Substitutions in a Minibinder Against Fusobacterium Acylphosphatase

The target was acylphosphatase from Fusobacterium.

Target sequence: MTTFHYIISGKVQGVGYRFYVGFRLEKLGVKGLVRNLENGDVELFMQGDEEQVFIGEKYIKMGTPWSKVQNIEKEMVEMKEFSKFNIEY

Starting sequence of the 82-residue binder: MKKLTKKEKEALDEFIFFVLQELLIEYKKNKSITDEDIEEIADELFELTKYLFKIPDKALKEAKKYVLKRLKKKFKEEIAEQ

This is the structural model for those sequences.
């Protein structure tokens, strides 16, 4: 099980992004977390198999009708297994 | 009753966007969404998703009130722009 780290930039805070994307990822069965950063970006960790990650990345890119994803930085990282997907506020 | 914290309001604001999207999808299909429909849909989605955010049981009444007031306002603003 592989962990990916994402930094999502654009109009992504205050527009429902964490909940909308986080709910979809939780239902997909991935583990991880999503949270707002003070610089205006969203930080997201996703743990899942190849198919889950492929689908999950589509949700990350799509966002919400009120968001505007302008850039996504992706990195494979080593982290302890998350027990669930968490939305952090 | 206990006031909602800043973090609780932030979580509820995010939830409001989620419900608003579901309402607008339904509105596109059926141009007749009443205040009672909004309340019912919000209640159902809140119960389905409350495990994703941390609102203590003692604050649930205030959380629901916060959501419904803002959700109804935002929905009316969105459909008025169409």
């Amino acid at each position: 099980m592989t962990t990916f780290h994402y930094i999502i930039s654009g109009k992504v805070q205050g527009v429902g992004y964490r909940f909308y994307v986080g709910f979809r990822l939780e239902k997909l069965g991935v583990k991880g977390l999503v949270r707002n950063l003070e610089n205006g970006d969203v930080e997201l960790f996703m743990q899942g198999d190849e198919e889950q990650v492929f689908i999950g990345e589509k949700y990350i890119k799509m966002g919400t009708p009120w968001s505007k994803v302008q850039n996504i930085e992706k990195e494979m990282v080593e982290m302890k297994e998350f027990s669930k997907f968490n939305i952090e506020y | 009753m206990k006031k909602l914290t800043k973090k609780e309001k932030e979580a509820l604001d995010e939830f409001i966007f989620f419900v608003l999207q579901e309402l607008l999808i339904e509105y596109k299909k059926n141009k007749s969404i009443t205040d009672e429909d909004i309340e019912e849909i919000a209640d159902e989605l809140f119960e389905l998703t409350k495990y994703l955010f941390k609102i203590p049981d003692k604050a649930l009444k205030e959380a629901k009130k916060y959501v419904l007031k803002r959700l109804k306002k935002k929905f009316k603003e969105e459909i008025a722009e169409q």

All structures and binding outcomes described here were predicted by computation, and none was measured.

The first mutant carried Glu14Asp in the binder's first helix, and with it the predicted affinity for the target rose. Glu14 had formed a salt bridge with target Arg18 and hydrogen bonds to the backbone of target Gly16, Arg18 and Phe19. The shorter aspartate kept the salt bridge, gave up those backbone bonds, and gained a hydrogen bond to target Tyr89 and packing against Phe19. Elsewhere, binder Glu10 and Glu22 lost their salt bridges, so the gain may have reflected a better fit of the acidic group. This mutant became the working design.

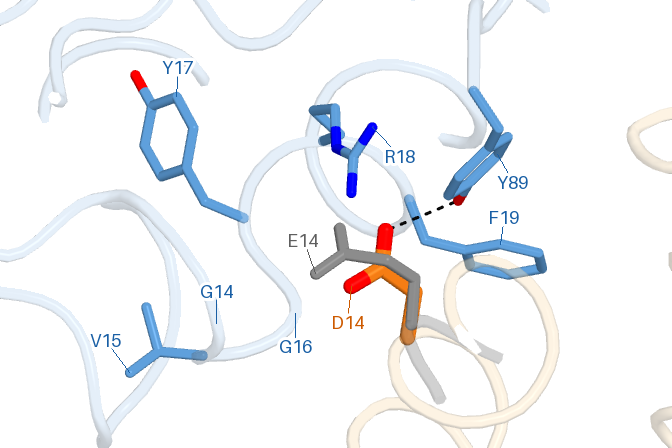
Glu14Asp is shown with target residues Gly14 to Phe19 and Tyr89, with the old side chain in gray, the new one in orange and the target in blue. These views use one predicted model apiece and draw its polar contacts as dashes; some don't hold up in repeat predictions, and the text doesn't count them.

Given Phe53Ile, in the loop after the binder's second helix, binding was expected to be essentially unaltered. Both side chains packed against target Phe19, suggesting that a branched aliphatic group could stand in for the ring. The working design kept Phe53.

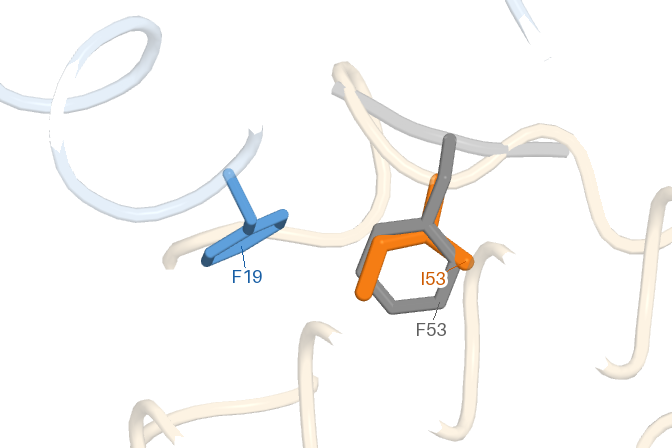
Phe53Ile is shown with target Phe19.

Following Phe17Met, in the first helix, the modelled complex showed improved binding. Methionine touched the same target residues as phenylalanine had: Val15, Gly16 and Trp66. Its flexible, nonpolar chain may have fitted this loop surface more comfortably than a rigid ring. Binder Glu10 also regained its salt bridge with target Arg18. The substitution was carried forward.

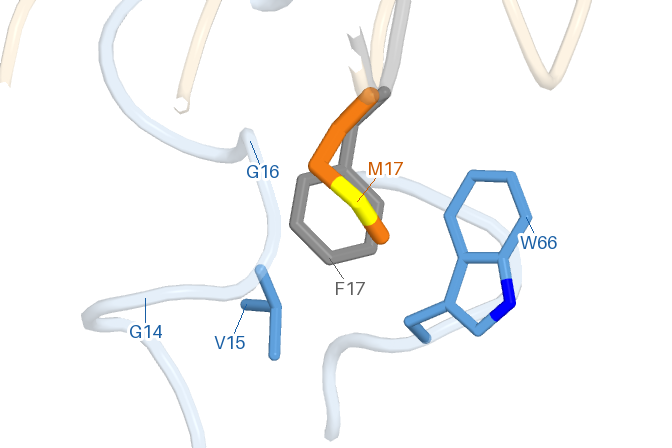
Phe17Met is shown with target Gly14, Val15, Gly16 and Trp66.

Following Phe46Tyr, in the second helix, predicted binding was reduced. Neither residue made steady contact with the target, so the interface offered no explanation. The added hydroxyl might have disturbed the binder's own packing. Phe46 was retained.

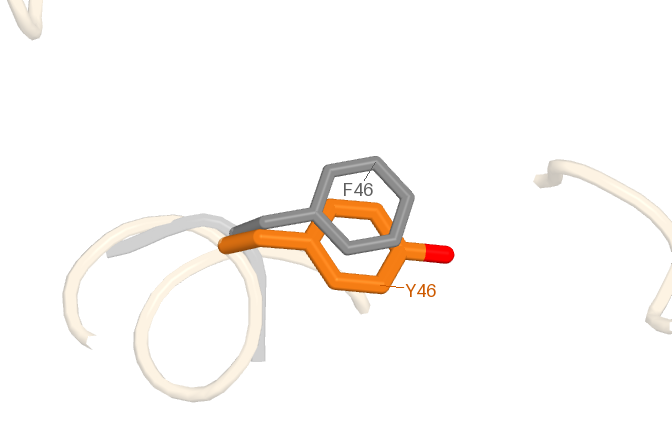
Phe46Tyr is shown, with no target residue close enough to be drawn.

Ala11Leu, in the first helix, pushed predicted binding upward. Alanine had touched only target Tyr89, whereas leucine also reached Phe19, probably filling nonpolar space between the rings. Nearby, binder Glu8 came to rest against Tyr89, and binder Asp14 exchanged its contacts with Tyr89 for hydrogen bonds to the backbone of target Gly14 and Val15. Although the salt bridge from binder Glu10 was lost again, the net effect was favorable, and Leu11 joined the working design.

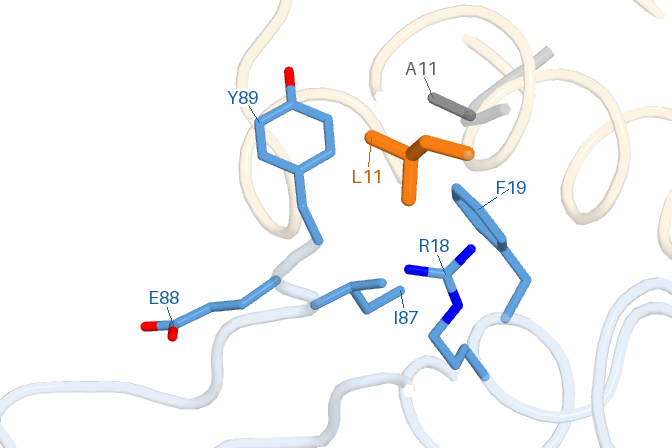
Ala11Leu is shown with target Arg18, Phe19, Ile87, Glu88 and Tyr89.

Once Glu10Asp was introduced into the first helix, the predicted interaction persisted much as before. Glu10 had only grazed target Arg18, and the aspartate mutant made a backbone hydrogen bond to that residue. Side-chain length seemed to matter little here, and the substitution was not adopted.

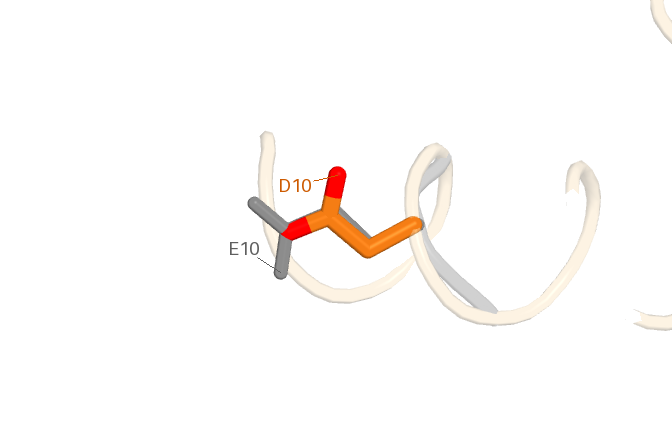
Glu10Asp is shown, with no target residue near enough to appear.

With Leu48Ile in the second helix and Phe53Met in the following loop, the predicted affinity fell sharply. Ile48 packed against target Phe23, which leucine had scarcely reached, and Met53 preserved the contact with target Phe19. Binder Lys54 even gained a salt bridge with target Glu88. These contacts did not account for the decline. Isoleucine is less suited to a helix than leucine, and methionine may have supported the loop poorly, but the two effects could not be separated. Both substitutions were discarded.

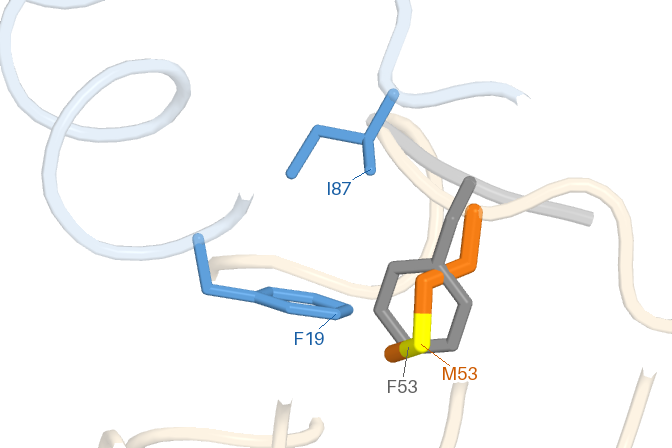
Phe53Met is shown with target Phe19 and Ile87.

Given Met17His, in the first helix, binding was expected to be greatly diminished. Histidine still lay against target Val15 and Trp66, so the difference was probably chemical. Covering a polar imidazole with nonpolar groups costs it favorable interactions with water. Together with the earlier phenylalanine, this suggested that the site preferred a hydrophobic side chain, ideally a flexible one. Met17 stayed.

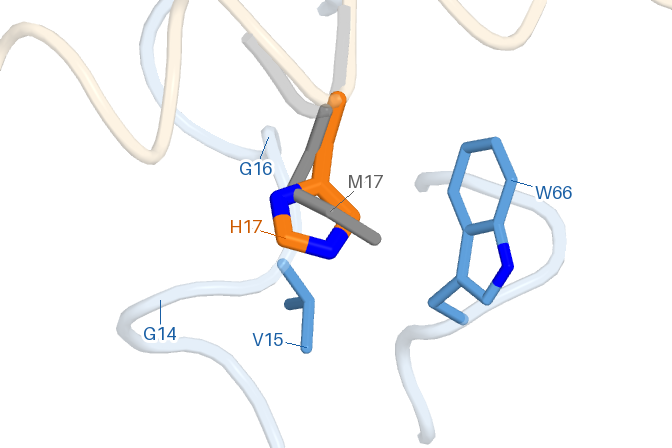
Met17His is shown with target Gly14, Val15, Gly16 and Trp66.

Following Gln21Leu in the first helix and Leu52Tyr in the second, the modelled complex showed severely impaired binding. Gln21 had packed against target Tyr20, Pro65 and Trp66. Leu52 had packed against target Phe23, Glu26 and Ile87, with a main-chain hydrogen bond to Ile87. The mutant could not be placed reliably on the target, leaving its contacts unknown. Loss of polarity at position 21 or excess bulk at position 52 could have been responsible, and neither substitution was kept.

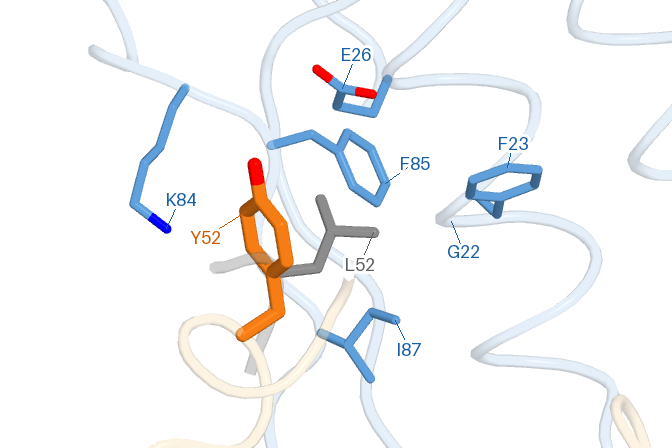
Leu52Tyr is shown with the mutant laid onto the earlier design's pose, beside target Gly22, Phe23, Glu26, Lys84, Phe85 and Ile87.

Following Tyr51Glu, in the second helix, predicted binding was about the same. Tyrosine had packed against target Glu26 and formed a hydrogen bond with it. Glutamate lost these contacts but preserved a backbone hydrogen bond to target Lys84, which suggested that the tyrosine side chain contributed little overall. The working design retained Tyr51.

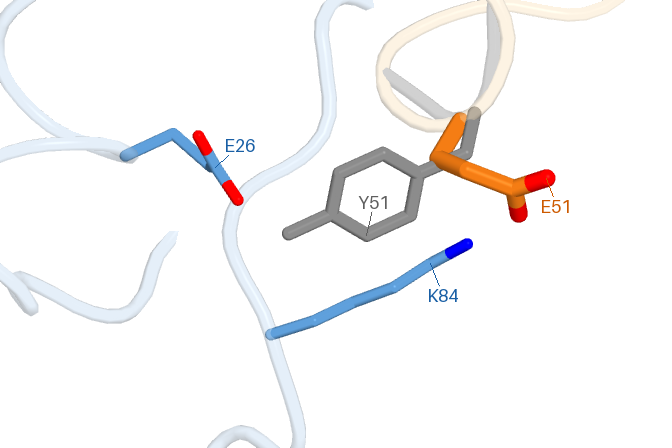
Tyr51Glu is shown with target Glu26 and Lys84.

Together, Glu22Tyr in the first helix and Leu52Met in the second moved predicted binding upward. Glu22 no longer had a steady partner, and tyrosine only brushed target Phe23 and Arg24. Met52 kept the contacts of leucine, including the main-chain bond to target Ile87, and extended its packing to target Gly22 and Phe85. A longer, unbranched chain plausibly reached further between the target's helix and strand, although neither substitution was tested alone and the gain could be assigned only to the pair. Both were carried forward.

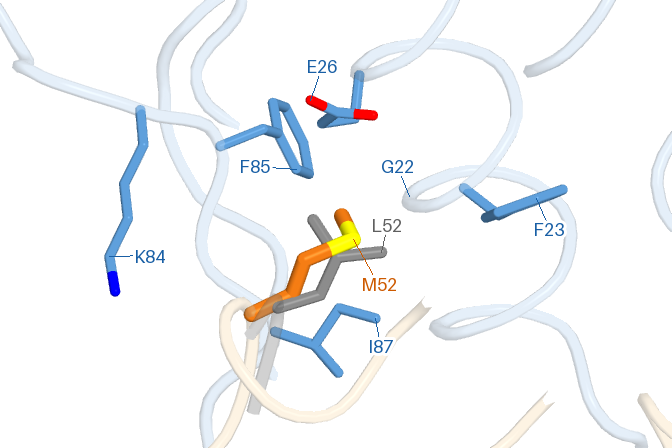
Leu52Met is shown with target Gly22, Phe23, Glu26, Lys84, Phe85 and Ile87.

Once Gln21His was introduced into the first helix, the predicted interaction strengthened. In the working design, glutamine had packed against target Tyr20, Pro65 and Trp66. Histidine gave up Pro65, stayed against the aromatic residues, and formed a hydrogen bond to Tyr20, as glutamine had in the starting design. A flat ring able to form hydrogen bonds apparently suited these neighbors, and His21 entered the working design.

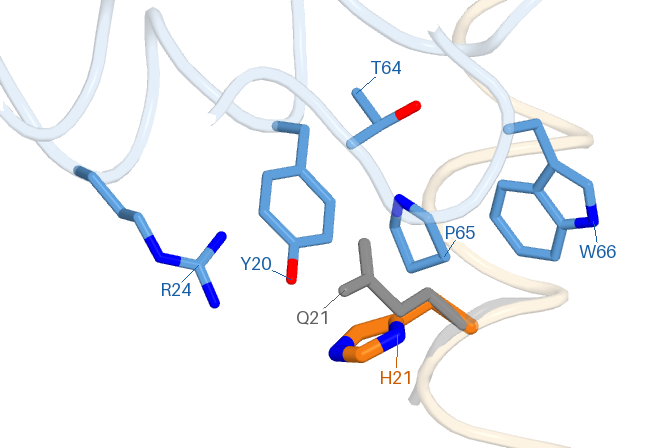
Gln21His is shown with target Tyr20, Arg24, Thr64, Pro65 and Trp66.

With Glu10Asp, now made in this newer background, the predicted affinity stayed about where it was. Either residue made a backbone hydrogen bond to target Arg18, a contact that need not depend on side-chain length. Binder Leu48 gained packing against target Phe23 without evident benefit. Glu10 remained.

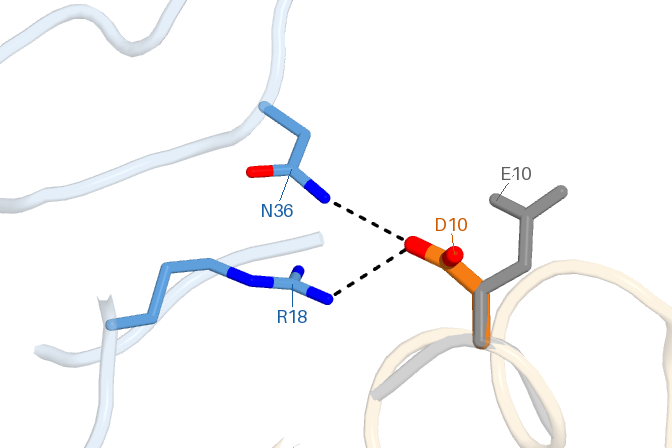
Glu10Asp is shown with target Arg18 and Asn36.

Given Phe15His, in the first helix, much weaker binding was expected. Both rings packed against target Phe19, so contact alone did not explain the loss. The smaller, more polar histidine was probably a poor partner for that hydrophobic ring, and it may also have weakened packing within the binder. Phe15 was kept.

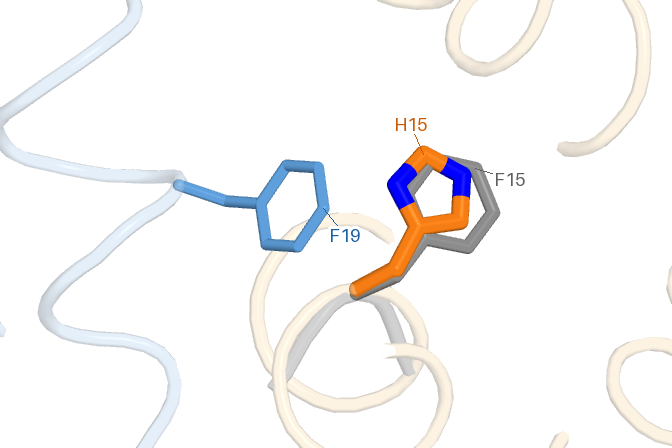
Phe15His is shown with target Phe19.

Following Arg70Lys, in the third helix, predicted binding was essentially unaltered. Neither side chain engaged the target steadily, and the positive charge was conserved. The working design kept Arg70.

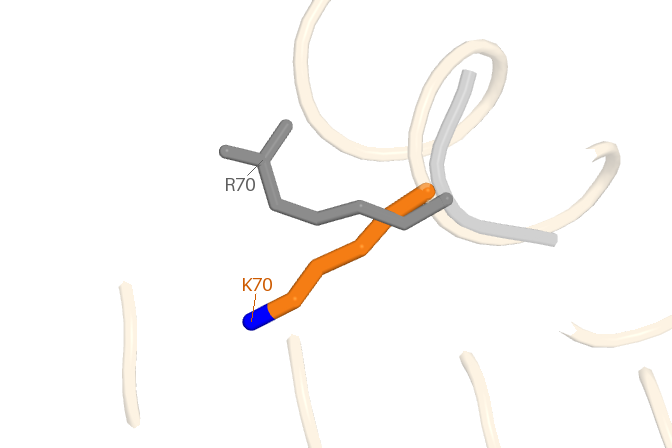
Arg70Lys is shown, with no target residue close enough to be drawn.

Val19Ala, in the first helix, moved predicted binding in neither direction to any clear degree. Neither valine nor alanine had a steady target contact, and the binder appeared to tolerate the smaller side chain. The substitution was not adopted.

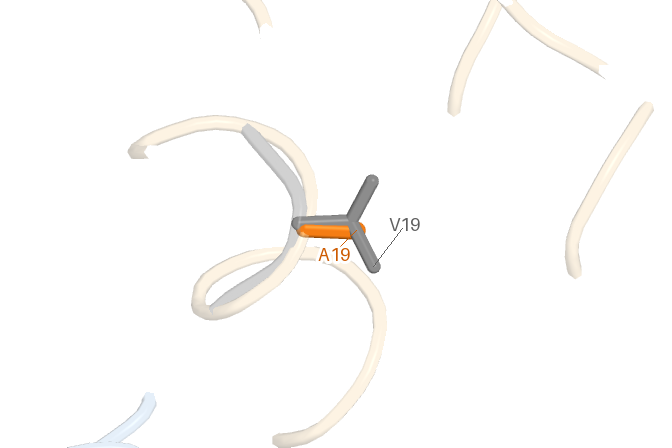
Val19Ala is shown, with no target residue near enough to appear.

The best design overall therefore combined Ala11Leu, Glu14Asp, Phe17Met, Gln21His, Glu22Tyr and Leu52Met. It was predicted to bind far better than the starting design, and its interface was modelled with confidence.

Final binder sequence: MKKLTKKEKELLDDFIMFVLHYLLIEYKKNKSITDEDIEEIADELFELTKYMFKIPDKALKEAKKYVLKRLKKKFKEEIAEQ

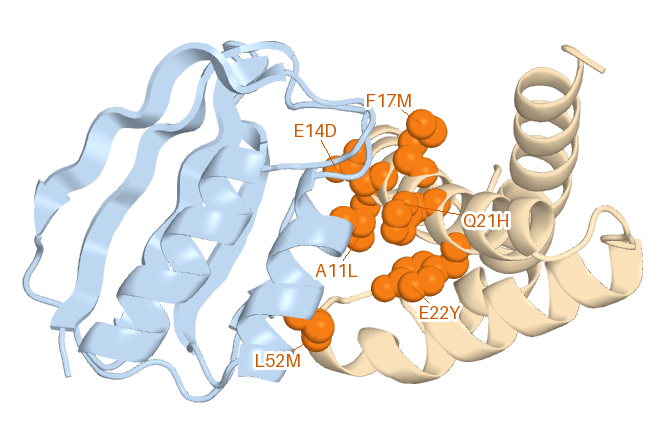
The whole final complex is shown with the target in pale blue, the binder in pale orange and the side chains that differ from the start as orange spheres.

For this target, the predictions favored hydrophobic coverage of Phe19 and Phe23, supplied by binder Leu11, Phe15, Phe18, Met52 and Phe53 together with Thr49. Leucine was preferred to alanine at binder position 11, where it spanned target Phe19 and Tyr89, and position 53 accepted phenylalanine or isoleucine. A flexible nonpolar residue was favored at binder position 17, against target Val15 and Trp66. Methionine at position 52, reaching toward target Phe85 and Ile87, was favored in combination with binder Tyr22. The preferred polar groups were a short acid at binder position 14, meeting target Arg18 and the backbone of Gly14 to Gly16, and a histidine at position 21, bonding to target Tyr20.

The predictions argued against histidine at the hydrophobic binder positions 15 and 17, against tyrosine at position 46, and against the pairs Leu48Ile with Phe53Met and Gln21Leu with Leu52Tyr. The substitutions tried at binder positions 10, 19, 51 and 70 made little difference. In general, the predictions favored matching a side chain's shape and polarity to its site over simply adding contacts.